The target is a calcineurin-like phosphoesterase superfamily protein from Rhodovibrio.

Target sequence: MPETFLIADLHFGHANILRYETTNRPFPDVATHDATLIARWNARVGPRDTVWVLGDFAWSPAAAKAALRALQGRIQLVMGDHDRRWLGGDGLGFDAVAEVHGAVKIAKDTLLTHVPAILGPKYARNIHGHTHSRAVGDGAHVCVSVEHTGLAPLTWAEVQARFQEDGRGANSAPS

Starting minibinder sequence: MSKENGVVALHPDENGKLAVVVPKDEEGKPVAYFINIKDEDDFDRLVEAYKEIESEEDVKEITLSDGTKVKVIEPKEV

Here is the predicted structure of the unmutated complex.
């Protein structure tokens, strides 16, 4: 049965990320960084699986093209603020991935966004990237930036489990 | 004839302020960009419009204090 995965903030081709995220991306150069992320993705994701990338996939059209050639699965992109560097305009066409979105509702009550969303009464949960920091422990937001995922995509089930862990502390003061 | 098949995503910045994703070009292709919302009344108006959206056909247009026009719409369900 095909699996659904989620991940964010891969930053393919972004050499300067290595200077900002030394603890969570401990690589000597961007080529080693990108190759490691590709290997960890392909160790989990098969050709019929779907991966929701919640933004900031790549830093250039060349890096995006190289990654897309190497990665398994169908990519559904929710755009982040840096994806204009590779997608649209002088970059790759929007058919470079299976779908491109600004934000998405999934499973009736869950919002997929690049950045954390205000849920209001319509949504119970938000899965997002961008912050690179710990998710707020309110039981309603989970961050899937690679810094939180071990540099690999998480399954839908693994993400749901993270809501339950945060929900156990829902009555506690946030950190 | 161009279509607005857009999605507005709400997110706080490091100060809790809202940035808005404006989703579509004239040909209906998704285009995302972010606007930091620094004015608290602008932020509150966007949040209230967001809460009032009940269906994909329901669109609220808000003009921010700096003149920026934002369409608040329901994200597409997949």
């Amino acid at each position: 049965m095909p699996e659904t995965f989620l991940i964010a903030d891969l930053h393919f081709g972004h050499a300067n990320i290595l200077r900002y995220e030394t603890t969570n991306r401990p690589f000597p150069d961007v080529a080693t960084h990108d190759a490691t992320l590709i290997a960890r993705w392909n160790a989990r994701v098969g050709p019929r699986d779907t991966v929701w990338v919640l933004g900031d996939f790549a830093w250039s059209p060349a890096a995006a093209k190289a990654a897309l050639r190497a990665l398994q699965g169908r990519i559904q992109l929710v755009m982040g603020d840096h994806d204009r560097r590779w997608l649209g305009g002088d970059g790759l066409g929007f058919d470079a991935v299976a779908e491109v979105h600004g934000a998405v509702k999934i499973a009736k009550d869950t919002l997929l966004t690049h950045v954390p969303a205000i849920l209001g009464p319509k949504y119970a949960r938000n899965i997002h990237g961008h912050t690179h920091s710990r998710a707020v422990g309110d039981g309603a937001h989970v961050c899937v930036s690679v810094e939180h995922t071990g540099l690999a995509p998480l399954t839908w089930a693994e993400v749901q489990a993270r809501f339950q862990e945060d929900g156990r502390g829902a009555n506690s003061a946030p950190s | 004839m161009s279509k607005e098949n857009g999605v507005v995503a709400l997110h706080p910045d490091e100060n809790g302020k809202l940035a808005v994703v404006v989703p579509k070009d004239e040909e209906g292709k998704p285009v995302a960009y972010f606007i930091n919302i620094k004015d608290e009344d602008d932020f509150d108006r966007l949040v209230e419009a967001y809460k009032e959206i009940e269906s994909e056909e329901d669109v609220k247009e808000i003009t921010l204090s700096d003149g920026t026009k934002v369409k608040v719409i329901e994200p597409k369900e997949v």

All structures and outcomes described here come from computation, and no affinity has been measured.

The first step combines Leu10Arg, in the binder's first strand, with Glu74Pro, in a loop near its C-terminus. The starting design has no reliable placement on the target, so neither original residue has known partners. The variant ranks about the same and is not kept. Arg10 lies against the target's Ile118, while Pro74 makes no consistent contact.

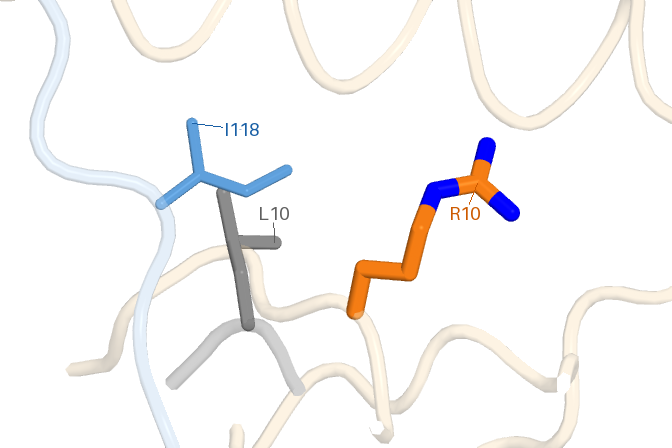
Leu10Arg beside target Ile118, with the old binder laid onto the new pose, the old side chain in gray, the new one in orange and target residues in blue. Throughout, dashed lines are the polar contacts of just the one model drawn; some don't hold up in repeat predictions, and the text doesn't count them.

Phe43Leu puts a smaller hydrophobic side chain in the first helix of the starting design, where no contacts can yet be assigned. The ranking is unchanged, and the start remains the running best. The model still cannot place the binder with confidence.

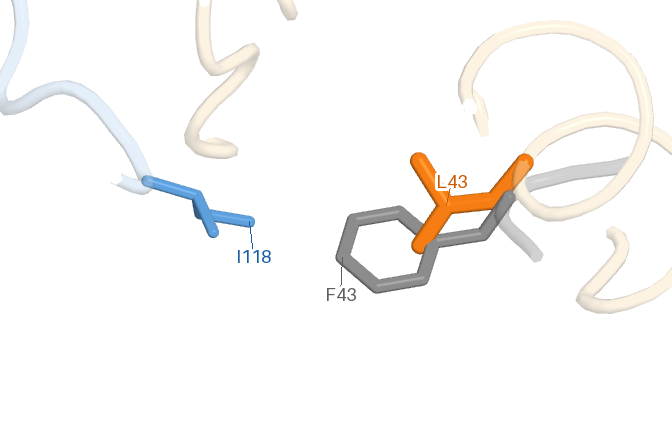
Phe43Leu with target Ile118.

His11Phe, in the first strand, is next paired with Glu74Tyr, again replacing residues without established partners. The design ranks level with the start and is set aside. Phe11 rests on the target's Val115, Pro116 and Ala117, and Tyr74 packs against and hydrogen-bonds to its Lys105, but these contacts bring no net gain.

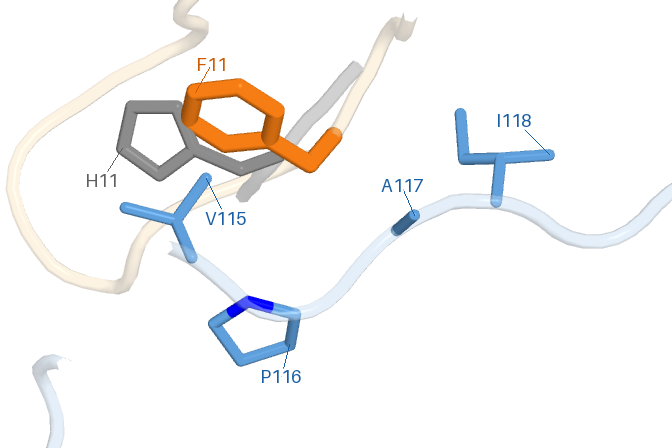
His11Phe with target Val115, Pro116, Ala117 and Ile118.

His11Leu and Phe34Asp alter the first and third strands of the same unplaced binder. This variant ranks lower and is dropped. Its position is also uncertain, so contacts cannot explain the decline, although aspartate is generally a poor strand former.

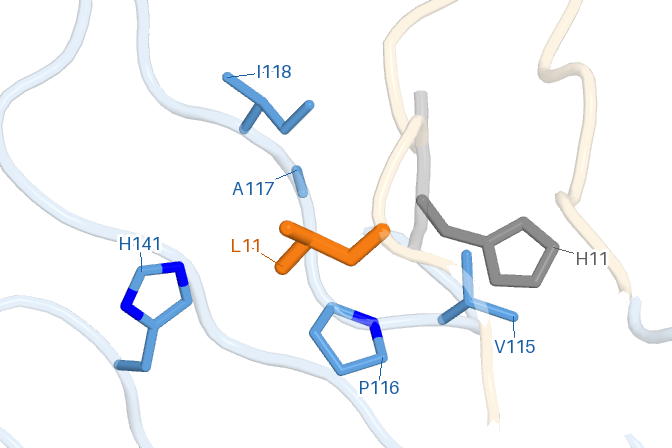
His11Leu with target Val115, Pro116, Ala117, Ile118 and His141.

The next step introduces Glu54Lys, in the loop after the first helix, and Val78Phe, at the C-terminus, neither site having defined contacts. The modelled interaction gets much stronger, and the variant becomes the running best. Phe78 packs against the target's Trp52, His101 and Val104, and its backbone hydrogen-bonds to that of Lys105. Lys54 has no regular partner. A large ring plausibly anchors the tail on this aromatic and aliphatic patch, though the two substitutions are not tested separately.

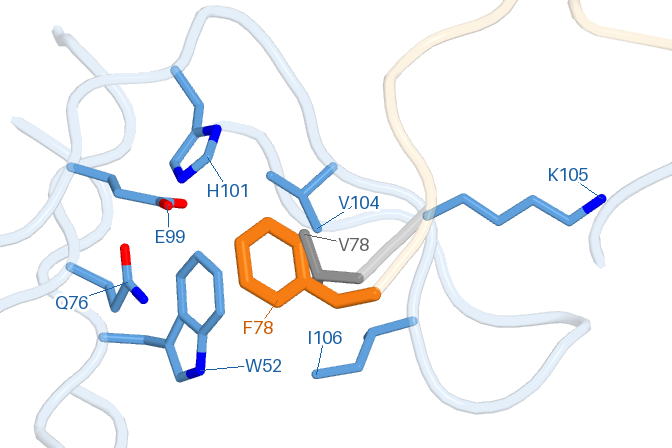
Val78Phe with target Trp52, Gln76, Glu99, His101, Val104, Lys105 and Ile106.

Leu18Val shortens a second-strand residue that grazes the target's Val115, while Pro75Ser replaces a tail proline resting on its Ala103 and Val104. The design is predicted to bind far worse and is discarded. No dependable pose remains. Serine offers less nonpolar surface and more backbone freedom than proline, which may loosen the tail, but Leu18Val could also contribute.

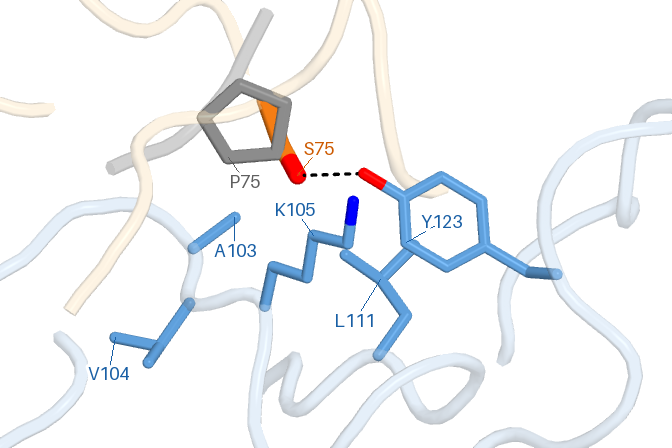
Pro75Ser with target Ala103, Val104, Lys105, Leu111 and Tyr123.

Glu74His exchanges a carboxylate that forms salt bridges with the target's Lys105 and Lys122 and a hydrogen bond with its Tyr123. The ranking falls sharply, so the glutamate stays. The binder can no longer be placed reliably, suggesting that, in this particular design, charge pairing with the lysines helps hold it in position.

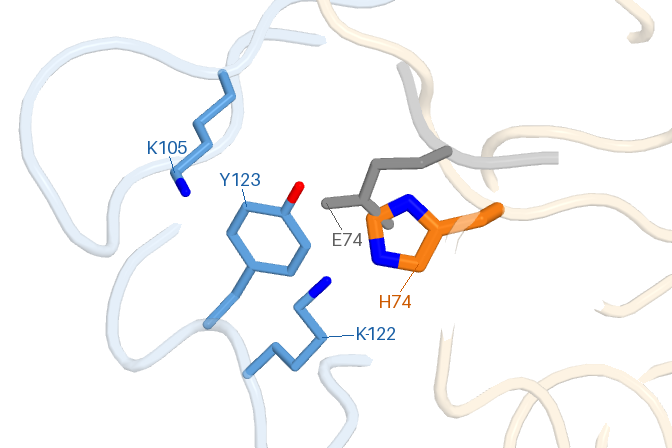
Glu74His with target Lys105, Lys122 and Tyr123.

Pro12Lys replaces a first-strand proline that leans on the target's Ile118. The variant is predicted to bind better and is carried forward. Lys12 makes no lasting contact, and the binder's Tyr50 loses its packing on Ile118, so the contacts do not account for the gain. One possibility is that removing proline lets the strand adopt a more suitable shape.

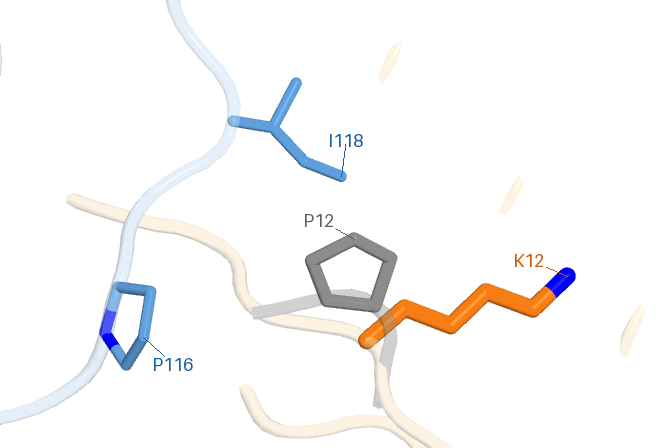
Pro12Lys with target Pro116 and Ile118.

Pro75Asn changes the tail proline alone, which in the running best touches the target's Ala103, Val104, Leu111 and Tyr123. The modelled interaction gets much weaker, and the proline is retained. The variant has no credible pose. A polar amide probably suits this largely nonpolar surface poorly, and it lacks the ring that restrains the backbone.

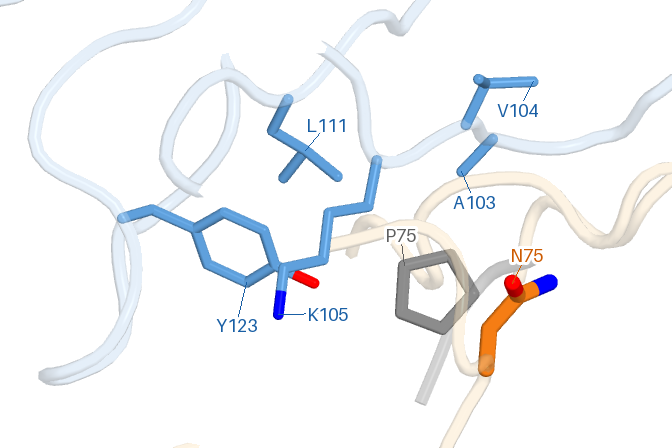
Pro75Asn, with the variant laid onto the earlier design's pose, beside target Ala103, Val104, Lys105, Leu111 and Tyr123.

Lys51Tyr, at a first-helix position touching the target's Pro121, is combined with Glu74His, where glutamate still engages the target's Lys105, Lys122 and Tyr123. The pair ranks about even with the running best and is not adopted. Tyr51 spreads over Ile118, Gly120 and Pro121 and hydrogen-bonds to the Leu119 backbone. His74 packs on Lys122 and Tyr123 and keeps a hydrogen bond to the latter. The salt bridges are thus dispensable here, perhaps because Tyr51, the inherited Lys12 or both compensate.

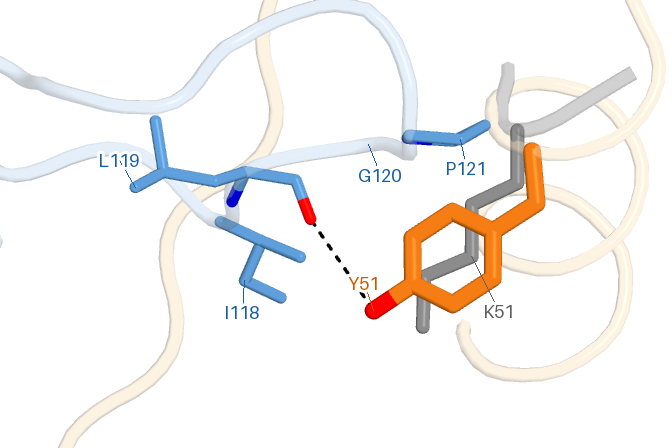
Lys51Tyr with target Ile118, Leu119, Gly120 and Pro121.

Lys51Tyr is then made alone, again replacing the lysine that rests on the target's Pro121. Predicted binding is essentially unchanged, and the running best stands. The ring covers Ile118, Gly120 and Pro121, but the binder's Val47 loses touch with Ile118, so one contact may simply be traded for another.

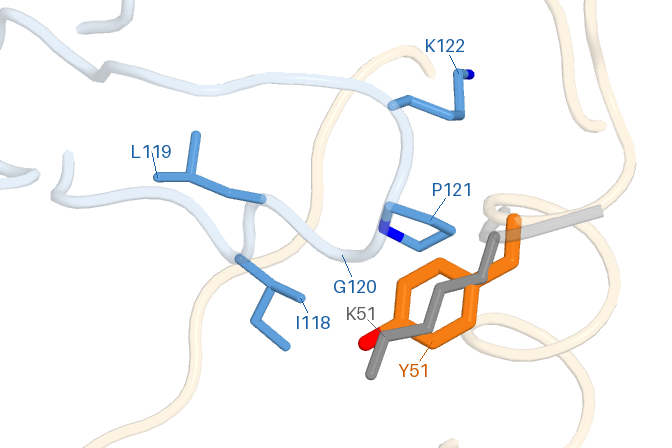
Lys51Tyr with target Ile118, Leu119, Gly120, Pro121 and Lys122.

Ala9Asp alters a first-strand residue in faint contact with the target's Ala103, Thr113 and Ala117, and Glu77Gln alters a tail residue lying against its Lys105. Together they are expected to reduce affinity greatly, and neither is kept. The binding mode becomes uncertain. A charge in a mostly nonpolar spot could be responsible, as could the loss of an acid beside a lysine.

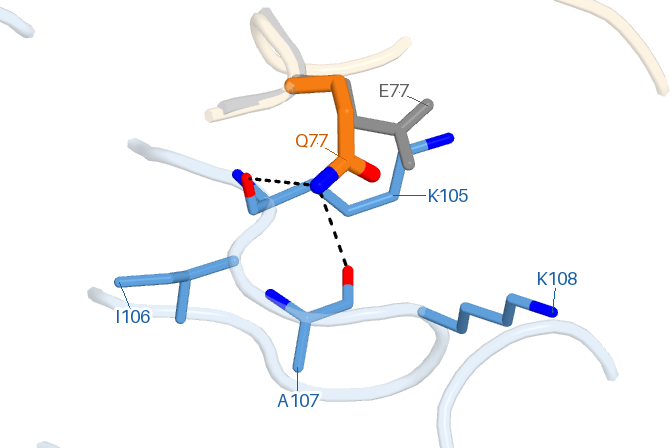
Glu77Gln with target Lys105, Ile106, Ala107 and Lys108.

Val20Asn, at a second-strand site brushing the target's Gly102 and Val115, accompanies the reversion Phe78Val. The phenylalanine contacts the target's Trp52, Gln76, His101 and Val104 and forms a backbone hydrogen bond with Lys105. The variant ranks far worse and is abandoned. Its lack of a clear pose fits an anchoring role for Phe78, although the polar Asn20 may share the blame.

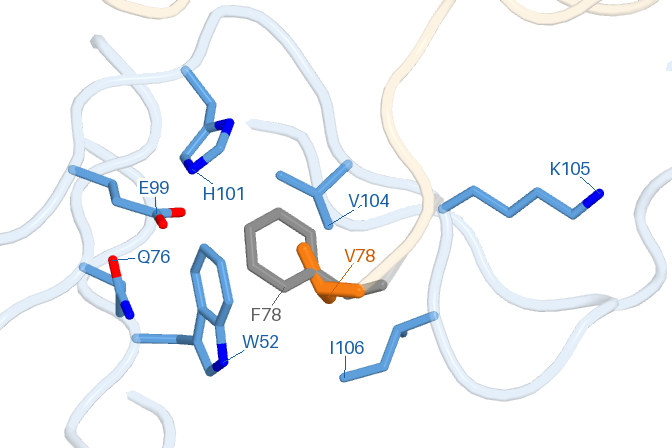
Phe78Val with target Trp52, Gln76, Glu99, His101, Val104, Lys105 and Ile106.

Phe34His replaces a third-strand ring packed on the target's Met79, Gly80, His114 and Val115, while Pro75Asp replaces the proline on its Ala103, Val104, Leu111 and Tyr123. Predicted binding is much worse, leaving the running best in place. The model again finds no settled orientation. Both substitutions make packing residues more polar, but since losing Pro75 is already damaging by itself, the cost of His34 is unknown.

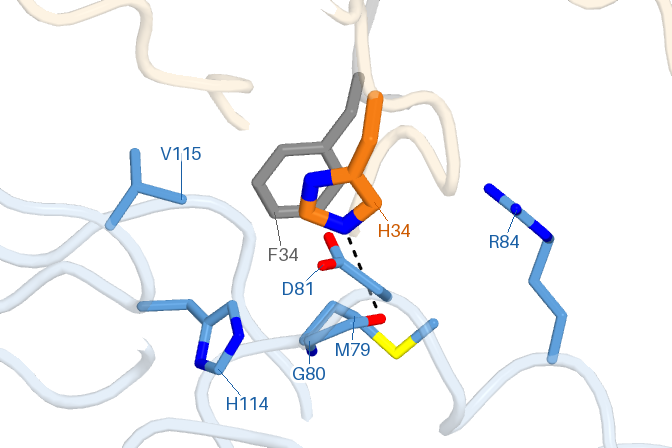
Phe34His with target Met79, Gly80, Asp81, Arg84, His114 and Val115.

Ile62Val trims a fourth-strand residue that has no persistent contact with the target. The design ranks neither higher nor lower and is not pursued. Val62 also stays off the interface, which probably explains the tolerance, and a new contact between the binder's Lys29 and the target's Phe94 yields no evident benefit.

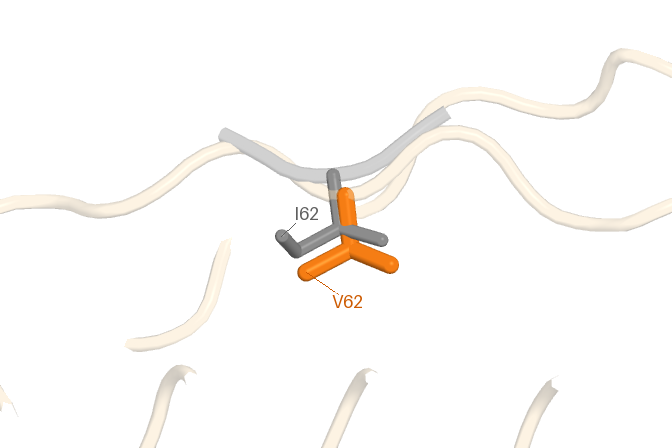
Ile62Val, with no target residue near enough to be drawn.

Ile53Val and Ser55Thr both fall in the loop after the first helix, where Ile53 just reaches the target's Lys122 and Ser55 has no regular partner. The pair is expected to enhance affinity and becomes the running best. The Val53 backbone now hydrogen-bonds to Lys122, while Thr55 makes no stable contact. Elsewhere, the binder's Tyr50 gains a hydrogen bond to the target's Ile118 backbone, whereas Val47 leaves Ile118 and Pro75 leaves Leu111. A small repositioning that favors hydrogen bonding may underlie the gain, which cannot be assigned to either substitution alone.

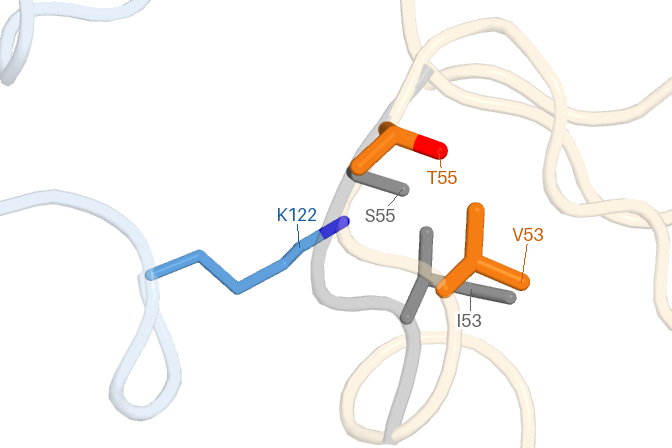
Ile53Val and Ser55Thr with target Lys122.

This design is the best overall, carrying Pro12Lys, Ile53Val, Glu54Lys, Ser55Thr and Val78Phe. It ranks far higher than the start and has a confidently predicted interface.

Final sequence: MSKENGVVALHKDENGKLAVVVPKDEEGKPVAYFINIKDEDDFDRLVEAYKEVKTEEDVKEITLSDGTKVKVIEPKEF

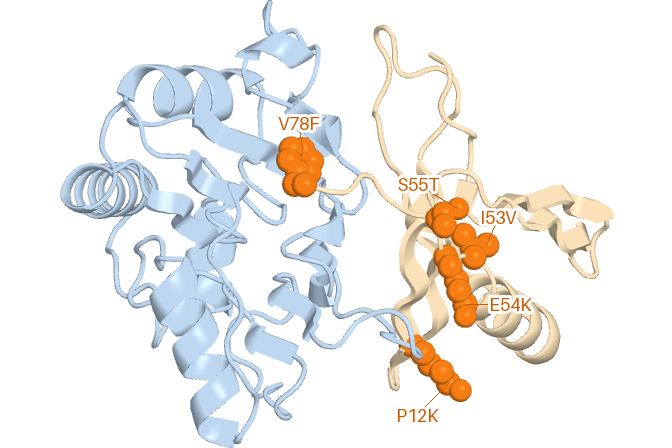
The final complex, with the target in pale blue, the binder in pale orange and side chains that differ from the start as orange spheres.

Against this target, the predictions favor a binder whose tail runs along Ala103 to Lys105, with backbone hydrogen bonds from binder residues 76 and 78 to Lys105. Position 78 appears to want an aromatic ring for the target's Trp52, His101, Val104 and Ile106, and position 75 a proline for Ala103 and Val104. Glutamate at 74, paired with the target's Lys122 and Tyr123, is the safer choice, since histidine is tolerated only in one background. The binder's Lys76 adds a salt bridge to Glu99, and its Glu77 lies against Lys105.

The target's loop from His114 to Tyr123 supplies much of the remaining interface. It takes nonpolar packing from the binder's Phe34 and Phe43 and hydrogen bonds from Leu10, His11, Tyr50 and Val53, while the binder's Glu14 pairs with the target's Arg134 nearby. Lysine is preferred to proline at binder position 12, and extra aromatic surface at 51 gives no net gain. The predictions argue most clearly against polar replacements for Pro75 and, more tentatively because these changes come in pairs, against shrinking Phe78 or placing polar or charged side chains at binder positions 9, 20 and 34.